# Designing a minibinder against DNA polymerase subunit beta

The target was a bacterial DNA polymerase subunit beta.

Target sequence: MNKSEALRFFEEHRQVLVGRFGIKRLALFGSVVRDQADKDSDLDVLVEFEPGNPYRRYFDLLFYLEDQLHCPIDLVCADAVRPQILPYIEKEALYVA

Starting binder sequence: SEFRRRADLIVKTLREAVEASKSPEAREVFQRLLDLYNEIADSPEFQDRAIDLMDEIYEAKNQ

Predicted structure:
Amino acid sequence: MNKSEALRFFEEHRQVLVGRFGIKRLALFGSVVRDQADKDSDLDVLVEFEPGNPYRRYFDLLFYLEDQLHCPIDLVCADAVRPQILPYIEKEALYVA
Amino acid sequence: SEFRRRADLIVKTLREAVEASKSPEAREVFQRLLDLYNEIADSPEFQDRAIDLMDEIYEAKNQ
């Protein structure tokens, strides 16, 4: 999955993603955003959910993305990432919702 | 199977969350999730029935 393909998908599905999964913010990061992804690269996704039970939302979103994109997904909750790592993710984050 | 892979991921993730919480109630609900996994991990039904248990784990952790 390259950067252009990923951006097209998230733009086209933005309203579904936000409304269906209760997403406050959604960003891409990692090798795809840097245009360094190969066929084996994960799509790295950072998510912040609206308040509520995050467990079901996390797996619902993860499995939806897997079913739609057919590539490995690395889905990271902003609330769960170590505070010292978050700034490095935010530096390259490309917000798509 | 794909259903089993997803069931494995659910159990792994919730185990870590429950162990961190130290809630006896959350641990008890997680055991019920394990029982369900052992029964139907290869079925799409596992994910559907696990939803209620995930809700219970969340509630138990926040008491």

All structures and binding effects described here were computed, and none was measured.

## The surface around target Tyr55 and Phe59

Step 1, p.Thr13Ile + p.Met54Val + p.Tyr58Trp, gave higher predicted affinity than the starting design. On binder helix 1, Thr13 had touched only target Phe59, whereas Ile13 also reached target Tyr55 and Tyr58. On helix 3, Met54 had lain against target Tyr55 and Phe59, and the shorter Val54 met Tyr55 and Arg56. Binder Trp58 covered the same target stretch as the tyrosine it replaced, Gly52 to Tyr55, with a broader ring.

Trading a hydroxyl for hydrocarbon plausibly suited this aromatic surface, although no single swap could be credited. All three were kept, and this design became the baseline, the best so far and the parent for further swaps.

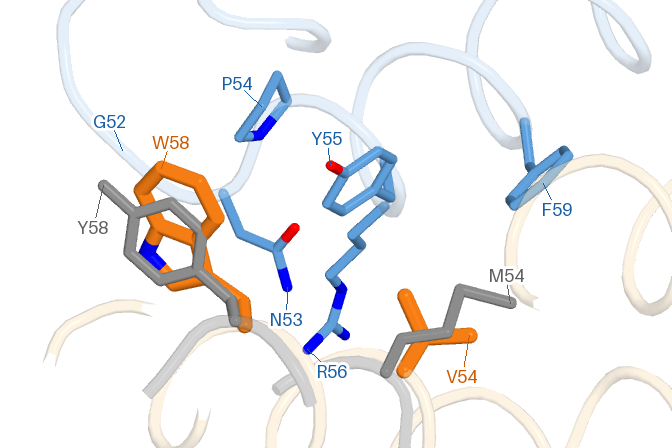
The p.Tyr58Trp and p.Met54Val swaps, with old side chains in gray, new ones in orange, and target Gly52 to Arg56 and Phe59 in blue. Only one of the repeated predictions is pictured each time, with dashes for its possible hydrogen bonds; the text goes by what most predictions agree on, which may be fewer bonds.

## Around target Phe63 and Glu66

Step 2, p.Glu2Tyr + p.Leu9Glu + p.Gln47Arg, left predicted affinity much lower, and the binder could not be placed reliably. In the baseline, Glu2 on helix 1 had sat near the similarly charged target Glu66, Leu9 had grazed target Phe59, Leu62 and Phe63, and Gln47 on helix 3 had rested against Phe63. Putting charges beside those nonpolar side chains may have been costly, but there was no trustworthy geometry to check. The swaps were dropped.

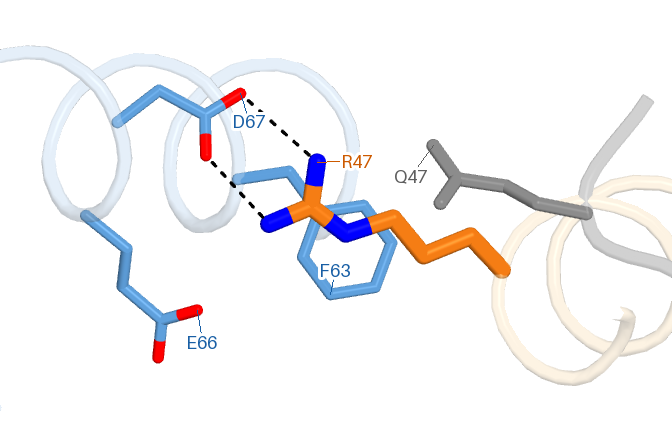
The p.Gln47Arg swap beside target Phe63, Glu66 and Asp67.

With p.Arg5Tyr alone in step 3, predicted affinity was again much lower, and no dependable complex emerged. Arg5, on binder helix 1, had formed a salt bridge with target Glu66. A neutral tyrosine cannot supply that charge pairing, which suggested the bridge helped to position the helix. Arginine stayed.

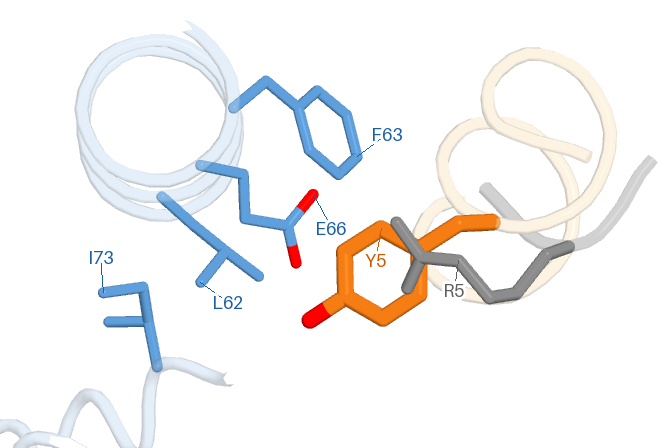
The p.Arg5Tyr variant laid onto the earlier design's pose, near target Leu62, Phe63, Glu66 and Ile73.

## Helix 1 and the target's aromatic rings

Step 4 introduced p.Leu14Met, and predicted affinity was higher. In the baseline, Leu14 on binder helix 1 had contacted target Phe59, while Met14 lay against both Phe59 and Tyr55. Methionine is unbranched and flexible, and its sulfur interacts well with aromatic rings, so it probably fitted this pair more closely. The swap joined the baseline.

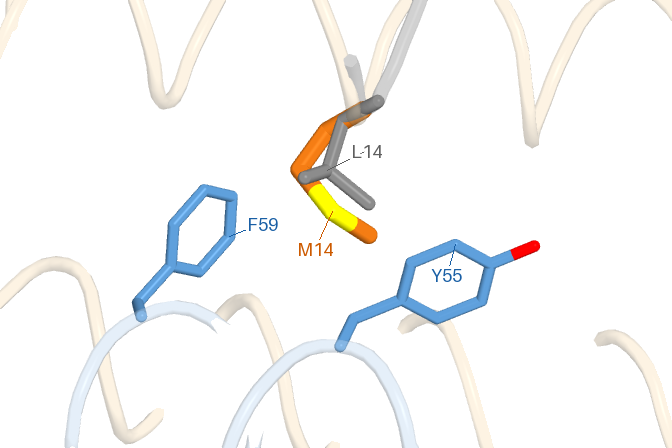
The p.Leu14Met swap next to target Tyr55 and Phe59.

Step 5 combined p.Arg6His + p.Ala17Leu + p.Trp58Ile, and much lower predicted affinity followed, with no reliable placement. Binder Arg6, on helix 1, had leaned on target Phe63 while forming salt bridges with Glu66 and Asp67. Further along that helix, Ala17 had touched target Tyr55, and on helix 3 Trp58 had covered target Gly52 to Tyr55. Lost charge, crowding at position 17 and the missing ring were all possible causes. None of the swaps was retained.

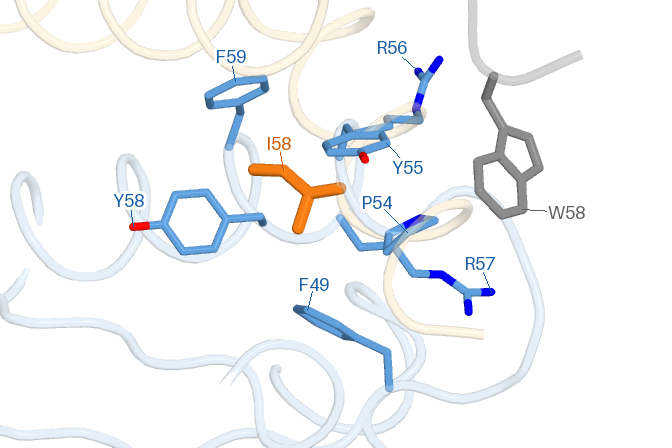
The p.Trp58Ile swap laid onto the earlier design's pose, with target Phe49 and Pro54 to Phe59.

## Helix 2 and the approach to target Arg56

Predicted affinity for step 6, p.Tyr37Lys, was essentially unchanged. Neither side chain at this position on binder helix 2 engaged the target consistently, so the new charge had no evident partner. The baseline kept tyrosine.

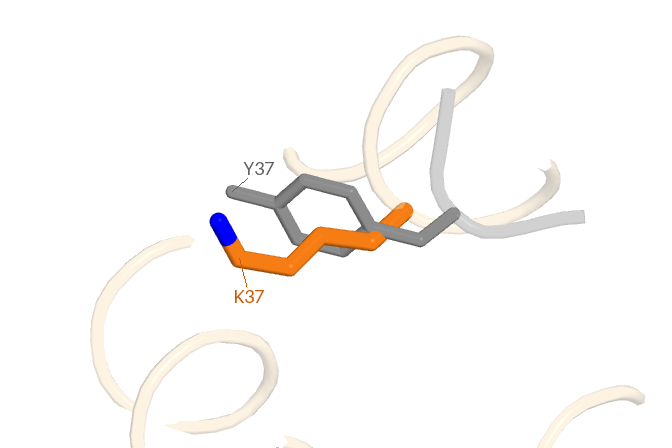
The p.Tyr37Lys swap, with no target residue close enough to draw.

Step 7, p.Asp42Glu + p.Pro44Ala + p.Ile51Leu, also left predicted affinity about level. Binder positions 42, in a loop, and 44, on helix 3, stayed clear of the target before and after. Ile51, also on helix 3, had rested against target Arg56. Leu51 kept that contact, added a backbone hydrogen bond to Arg56 and reached target Phe59, while binder Asp52 gained a salt bridge with Arg56. These additions brought no net benefit, and the baseline stood.

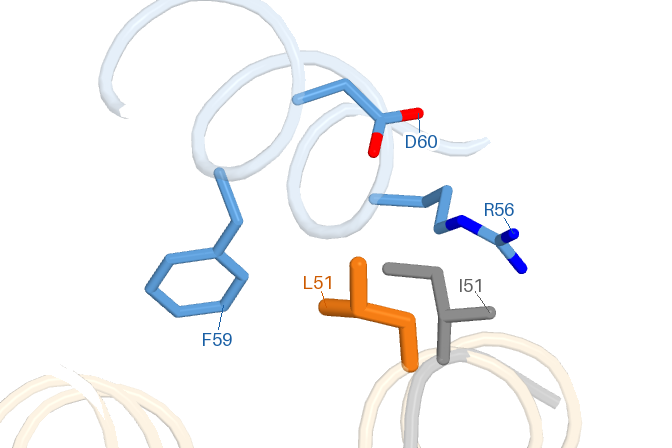
The p.Ile51Leu swap among target Arg56, Phe59 and Asp60.

In step 8, p.Leu9Glu + p.Ile51Leu + p.Trp58Tyr, predicted affinity was lower. Binder Glu9 still brushed target Phe59 and Leu62 but no longer Phe63, and Tyr58 on the binder lost the reach to target Gly52 that tryptophan had provided. Leu51 again made its hydrogen bond and met Phe59. Elsewhere, binder Asp52 paired with target Arg56 and binder Lys61 met target Tyr55, but binder Ile13 left Tyr55 and Val54 left Arg56. A carboxylate beside nonpolar residues, or the smaller ring, could explain the decline. The set was discarded.

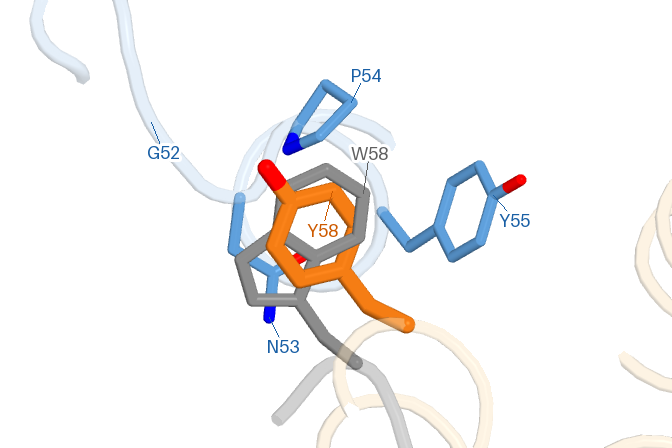
The p.Trp58Tyr swap over target Gly52, Asn53, Pro54 and Tyr55.

Step 9 tested p.Ile51Leu by itself, with no appreciable change in predicted affinity. The leucine traded side-chain packing against target Arg56 for a backbone hydrogen bond to it and contact with Phe59. The bridge from binder Asp52 to Arg56 reappeared, and binder Ile13 lost target Tyr55. Either aliphatic residue therefore seemed acceptable, which pointed to position 9 or 58 as the source of the loss in step 8. Isoleucine was retained.

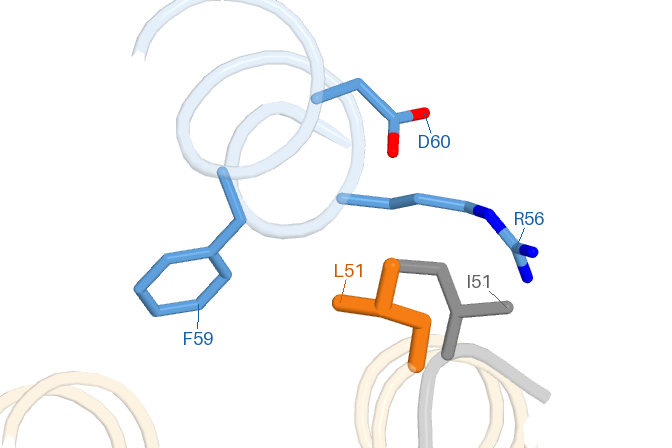
The p.Ile51Leu swap alone, beside target Arg56, Phe59 and Asp60.

## The periphery of helices 1 and 2

After p.Glu2Arg in step 10, predicted affinity stayed about the same. The swap removed the negative charge that sat near target Glu66 at the start of binder helix 1, but Arg2 found no lasting partner. The apparent repulsion had probably cost little at this exposed end, and the swap was not adopted.

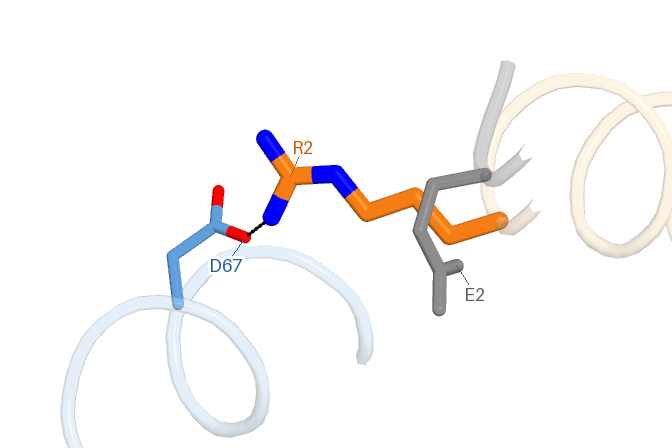
The p.Glu2Arg swap with target Asp67.

Step 11, p.Asn38Pro, made no real difference to predicted affinity. Position 38 on binder helix 2 lay outside the interface with either residue. Proline often disrupts helices, so this result should not be read as evidence that folding was unaffected. Asparagine stayed.

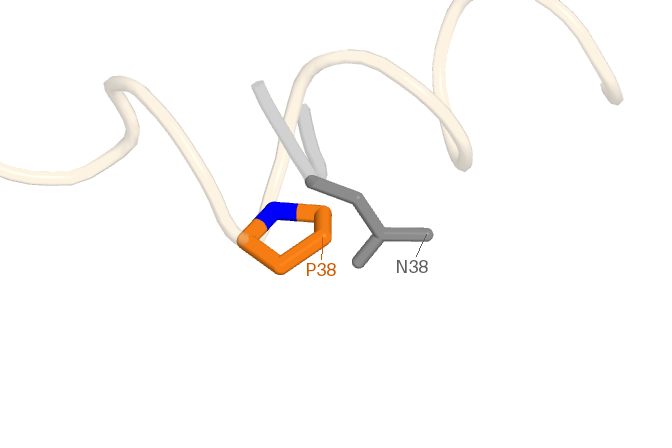
The p.Asn38Pro swap, with no target residue near enough to show.

## Helix 3 against target Gly52 to Arg56

Step 12, p.Ile51Trp + p.Asp55Glu + p.Trp58His, yielded much lower predicted affinity. Binder Asp55 had hydrogen-bonded to target Asn53 and both nestled against and formed a salt bridge with Arg56, whereas the longer Glu55 only skimmed Asn53. His58 kept target Asn53 and Tyr55 but gave up Gly52 and Pro54. Trp51 touched target Arg56 and Phe59, yet binder Val54 lost both, and Ile13 lost target Tyr55. The bulky ring at position 51 may have displaced its neighbors just as the polar contacts failed. All three swaps were set aside.

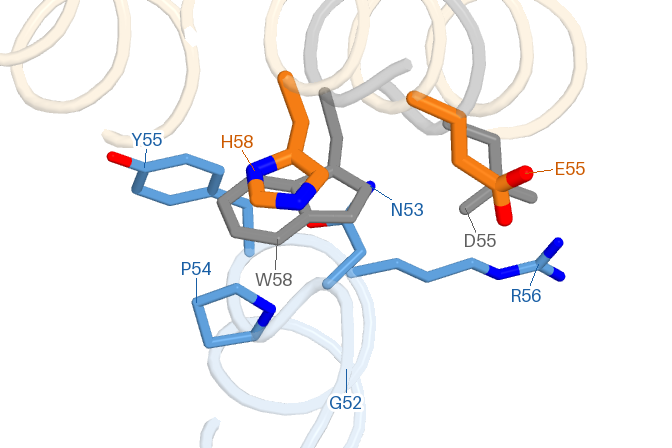
The p.Trp58His and p.Asp55Glu swaps facing target Gly52 to Arg56.

For step 13, p.Lys12Arg + p.Glu28Ala + p.Val54Met, predicted affinity came out lower. Binder positions 12 and 28, on helices 1 and 2, had no persistent target contact in either form. Met54 touched target Tyr55, Arg56 and Phe59, just as Val54 did in the current baseline, while binder Ile13 lost Tyr55. The contacts explained little, though position 54 was the likeliest cause as the only changed site in the interface. The baseline was unaltered.

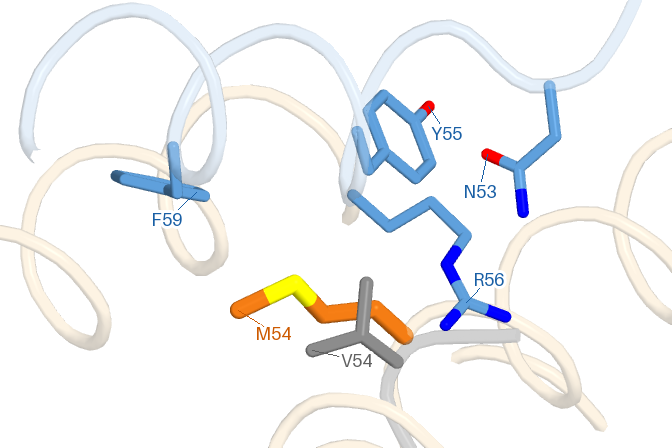
The p.Val54Met swap near target Asn53, Tyr55, Arg56 and Phe59.

Step 14 made p.Asp52Arg, and predicted affinity held roughly steady. Asp52 on binder helix 3 had only glanced off target Arg56, and Arg52 made no regular contact. Binder Ile13 lost target Tyr55 and Val54 lost Arg56 without evident penalty, so those losses alone were unlikely to explain the declines in other steps. The swap was not kept.

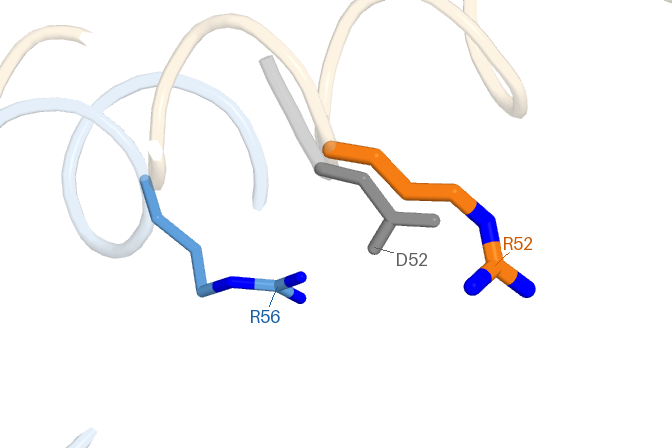
The p.Asp52Arg swap with target Arg56.

## Helix 1 against target Phe63, Glu66 and Asp67

Step 15, p.Arg6Asn, resulted in much lower predicted affinity and a complex too uncertain to interpret. Binder Arg6 had laid its long side chain against target Phe63 and paired its charge with Glu66 and Asp67. Short, neutral asparagine was presumably unable to do either job. Arginine stayed.

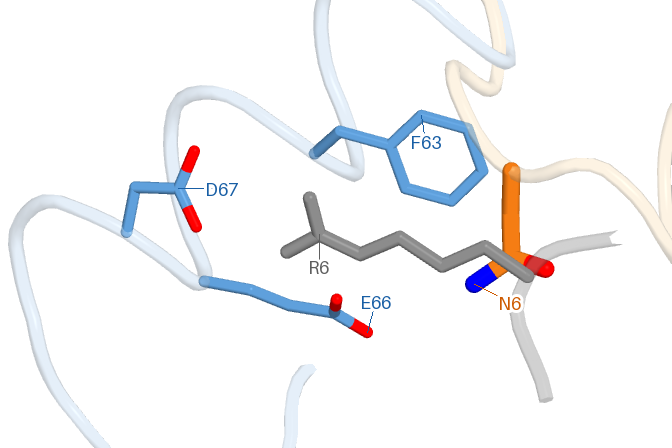
The p.Arg6Asn variant laid onto the earlier design's pose, by target Phe63, Glu66 and Asp67.

Predicted affinity with p.Arg6His, in step 16, was likewise much lower, again without a credible placement. Histidine offers a ring that might meet target Phe63, but it is mostly uncharged and lacks arginine's reach toward the acidic pair. This rejected swap was enough by itself to account for step 5, leaving the other two swaps there unjudged.

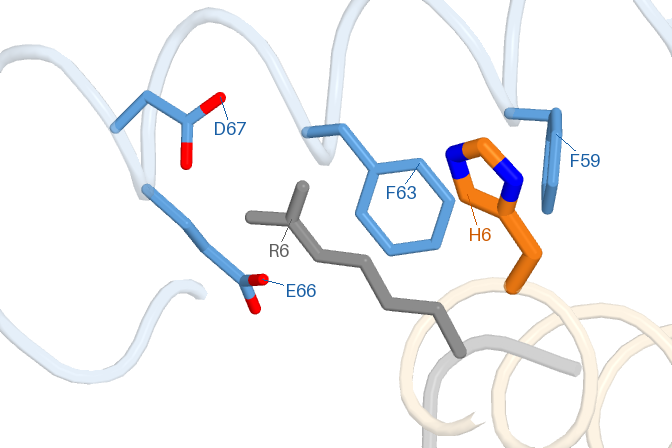
The p.Arg6His swap near target Phe59, Phe63, Glu66 and Asp67.

Step 17 brought in p.Leu9Lys and gave lower predicted affinity. Binder Lys9 formed a salt bridge with target Glu66 in place of leucine's light contacts with Phe59, Leu62 and Phe63. The surrounding changes matched step 8, with binder Asp52 and Lys61 gaining contacts and Ile13 and Val54 losing some. Since designs with either charge at position 9 fared worse, modest nonpolar cover may have been worth more than an exposed ion pair. Leucine was kept.

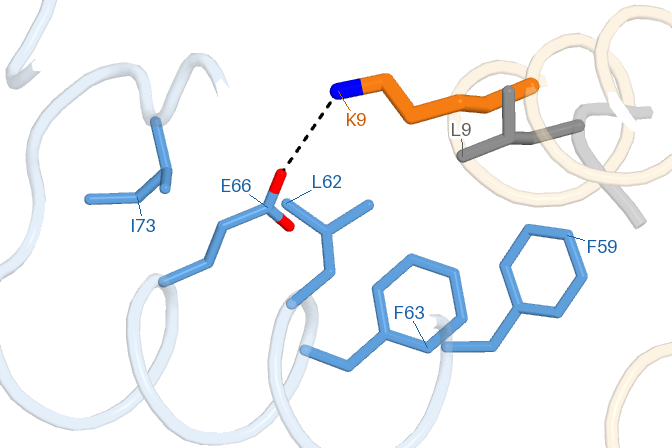
The p.Leu9Lys swap among target Phe59, Leu62, Phe63, Glu66 and Ile73.

In step 18, p.Arg6Lys + p.Ile10Val + p.Asp55Glu, predicted affinity was much lower. Binder Lys6 preserved the contacts with target Phe63 and Asp67 but not Glu66. Ile10 on helix 1 had spanned target Phe59 and Phe63, and the smaller Val10 reached only Phe59. Binder Glu55 abandoned target Asn53 and Arg56 for Tyr55.

The binder also shifted: its Glu2 moved from target Glu66 toward Asp67, Leu9 settled against Phe63, and Ile13 and Met14 both left Tyr55. Each swap preserved chemical class, so exact length and shape appeared to matter, though the blame could not be divided. None was carried forward.

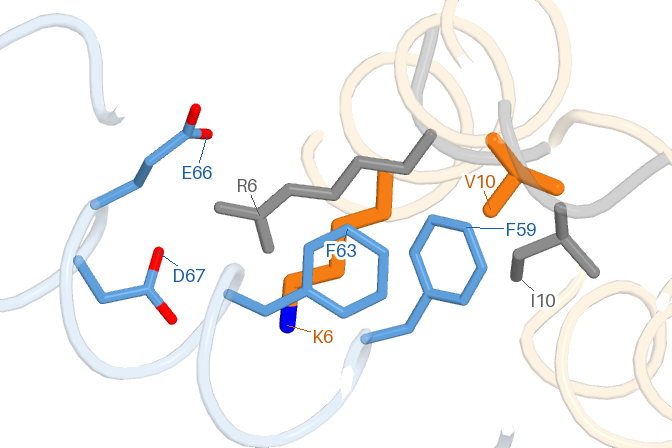
The p.Arg6Lys and p.Ile10Val swaps with target Phe59, Phe63, Glu66 and Asp67.

## Binder positions 14 and 54

Step 19, p.Met14Leu + p.Gln31Glu + p.Val54Met, produced much lower predicted affinity and was not adopted. Binder Leu14 touched target Tyr55 and Phe59 as methionine had, and position 31 on helix 2 remained out of contact. Met54 kept target Tyr55 and Phe59 but lost Arg56. Binder Asp55 also lost its packing against Arg56, and Ile13 left Tyr55. The result agreed with steps 4 and 13, and suggested that how positions 14 and 54 fitted mattered more than which rings they touched.

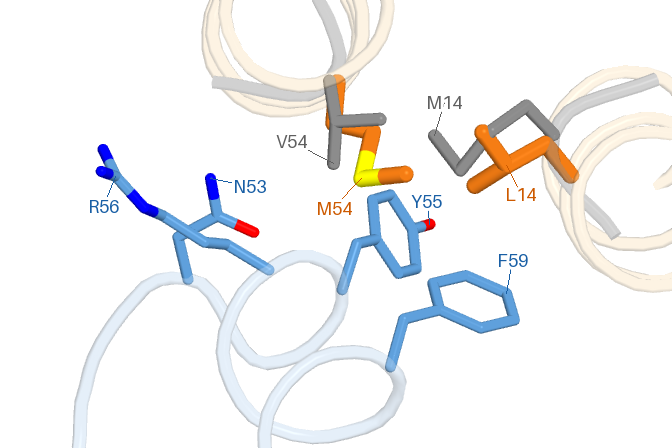
The p.Val54Met and p.Met14Leu swaps near target Asn53, Tyr55, Arg56 and Phe59.

## The complex as a whole

The best design was the baseline from step 4, carrying p.Thr13Ile + p.Leu14Met + p.Met54Val + p.Tyr58Trp. Its predicted affinity was much higher than that of the starting design, and its interface was modelled with confidence.

Final binder sequence: SEFRRRADLIVKIMREAVEASKSPEAREVFQRLLDLYNEIADSPEFQDRAIDLVDEIWEAKNQ

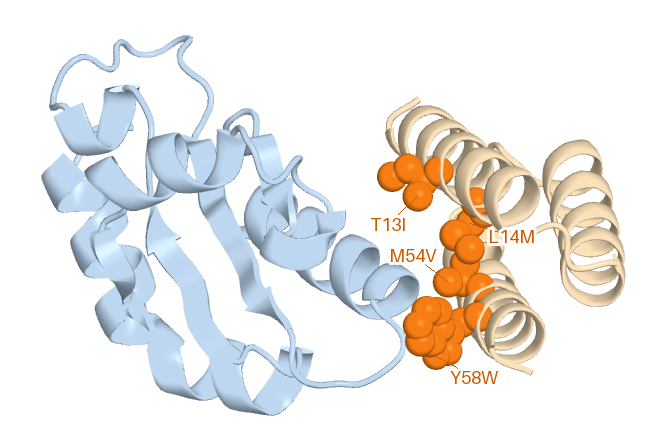
The final complex, with the target in pale blue, the binder in pale orange and the side chains that differ from the start as orange spheres.

The predictions favored close nonpolar packing over target Tyr55, Phe59 and Phe63, supplied by binder Ile10, Ile13, Met14 and Val54, with Ala17, Gln47 and an uncharged Leu9 around them. Of these, only Met14 was shown to help in isolation. At one end of this patch, they favored arginines at binder positions 5 and 6 facing target Glu66, with Arg6 also reaching Asp67 and Phe63. At the other, the best design used a short acid, binder Asp55, against target Asn53 and Arg56, and a broad ring, Trp58, over target Gly52 to Tyr55. Position 51 accepted isoleucine or leucine.

The predictions argued most directly against replacing binder Arg5 or Arg6 with neutral residues and against lysine at position 9. On the weaker evidence of combined swaps, they also disfavored glutamate at 9 or 55, methionine at 54 and smaller residues at 58. Changes at positions 2, 37, 38 and 52 offered no predicted gain, and a new salt bridge was no guarantee of one.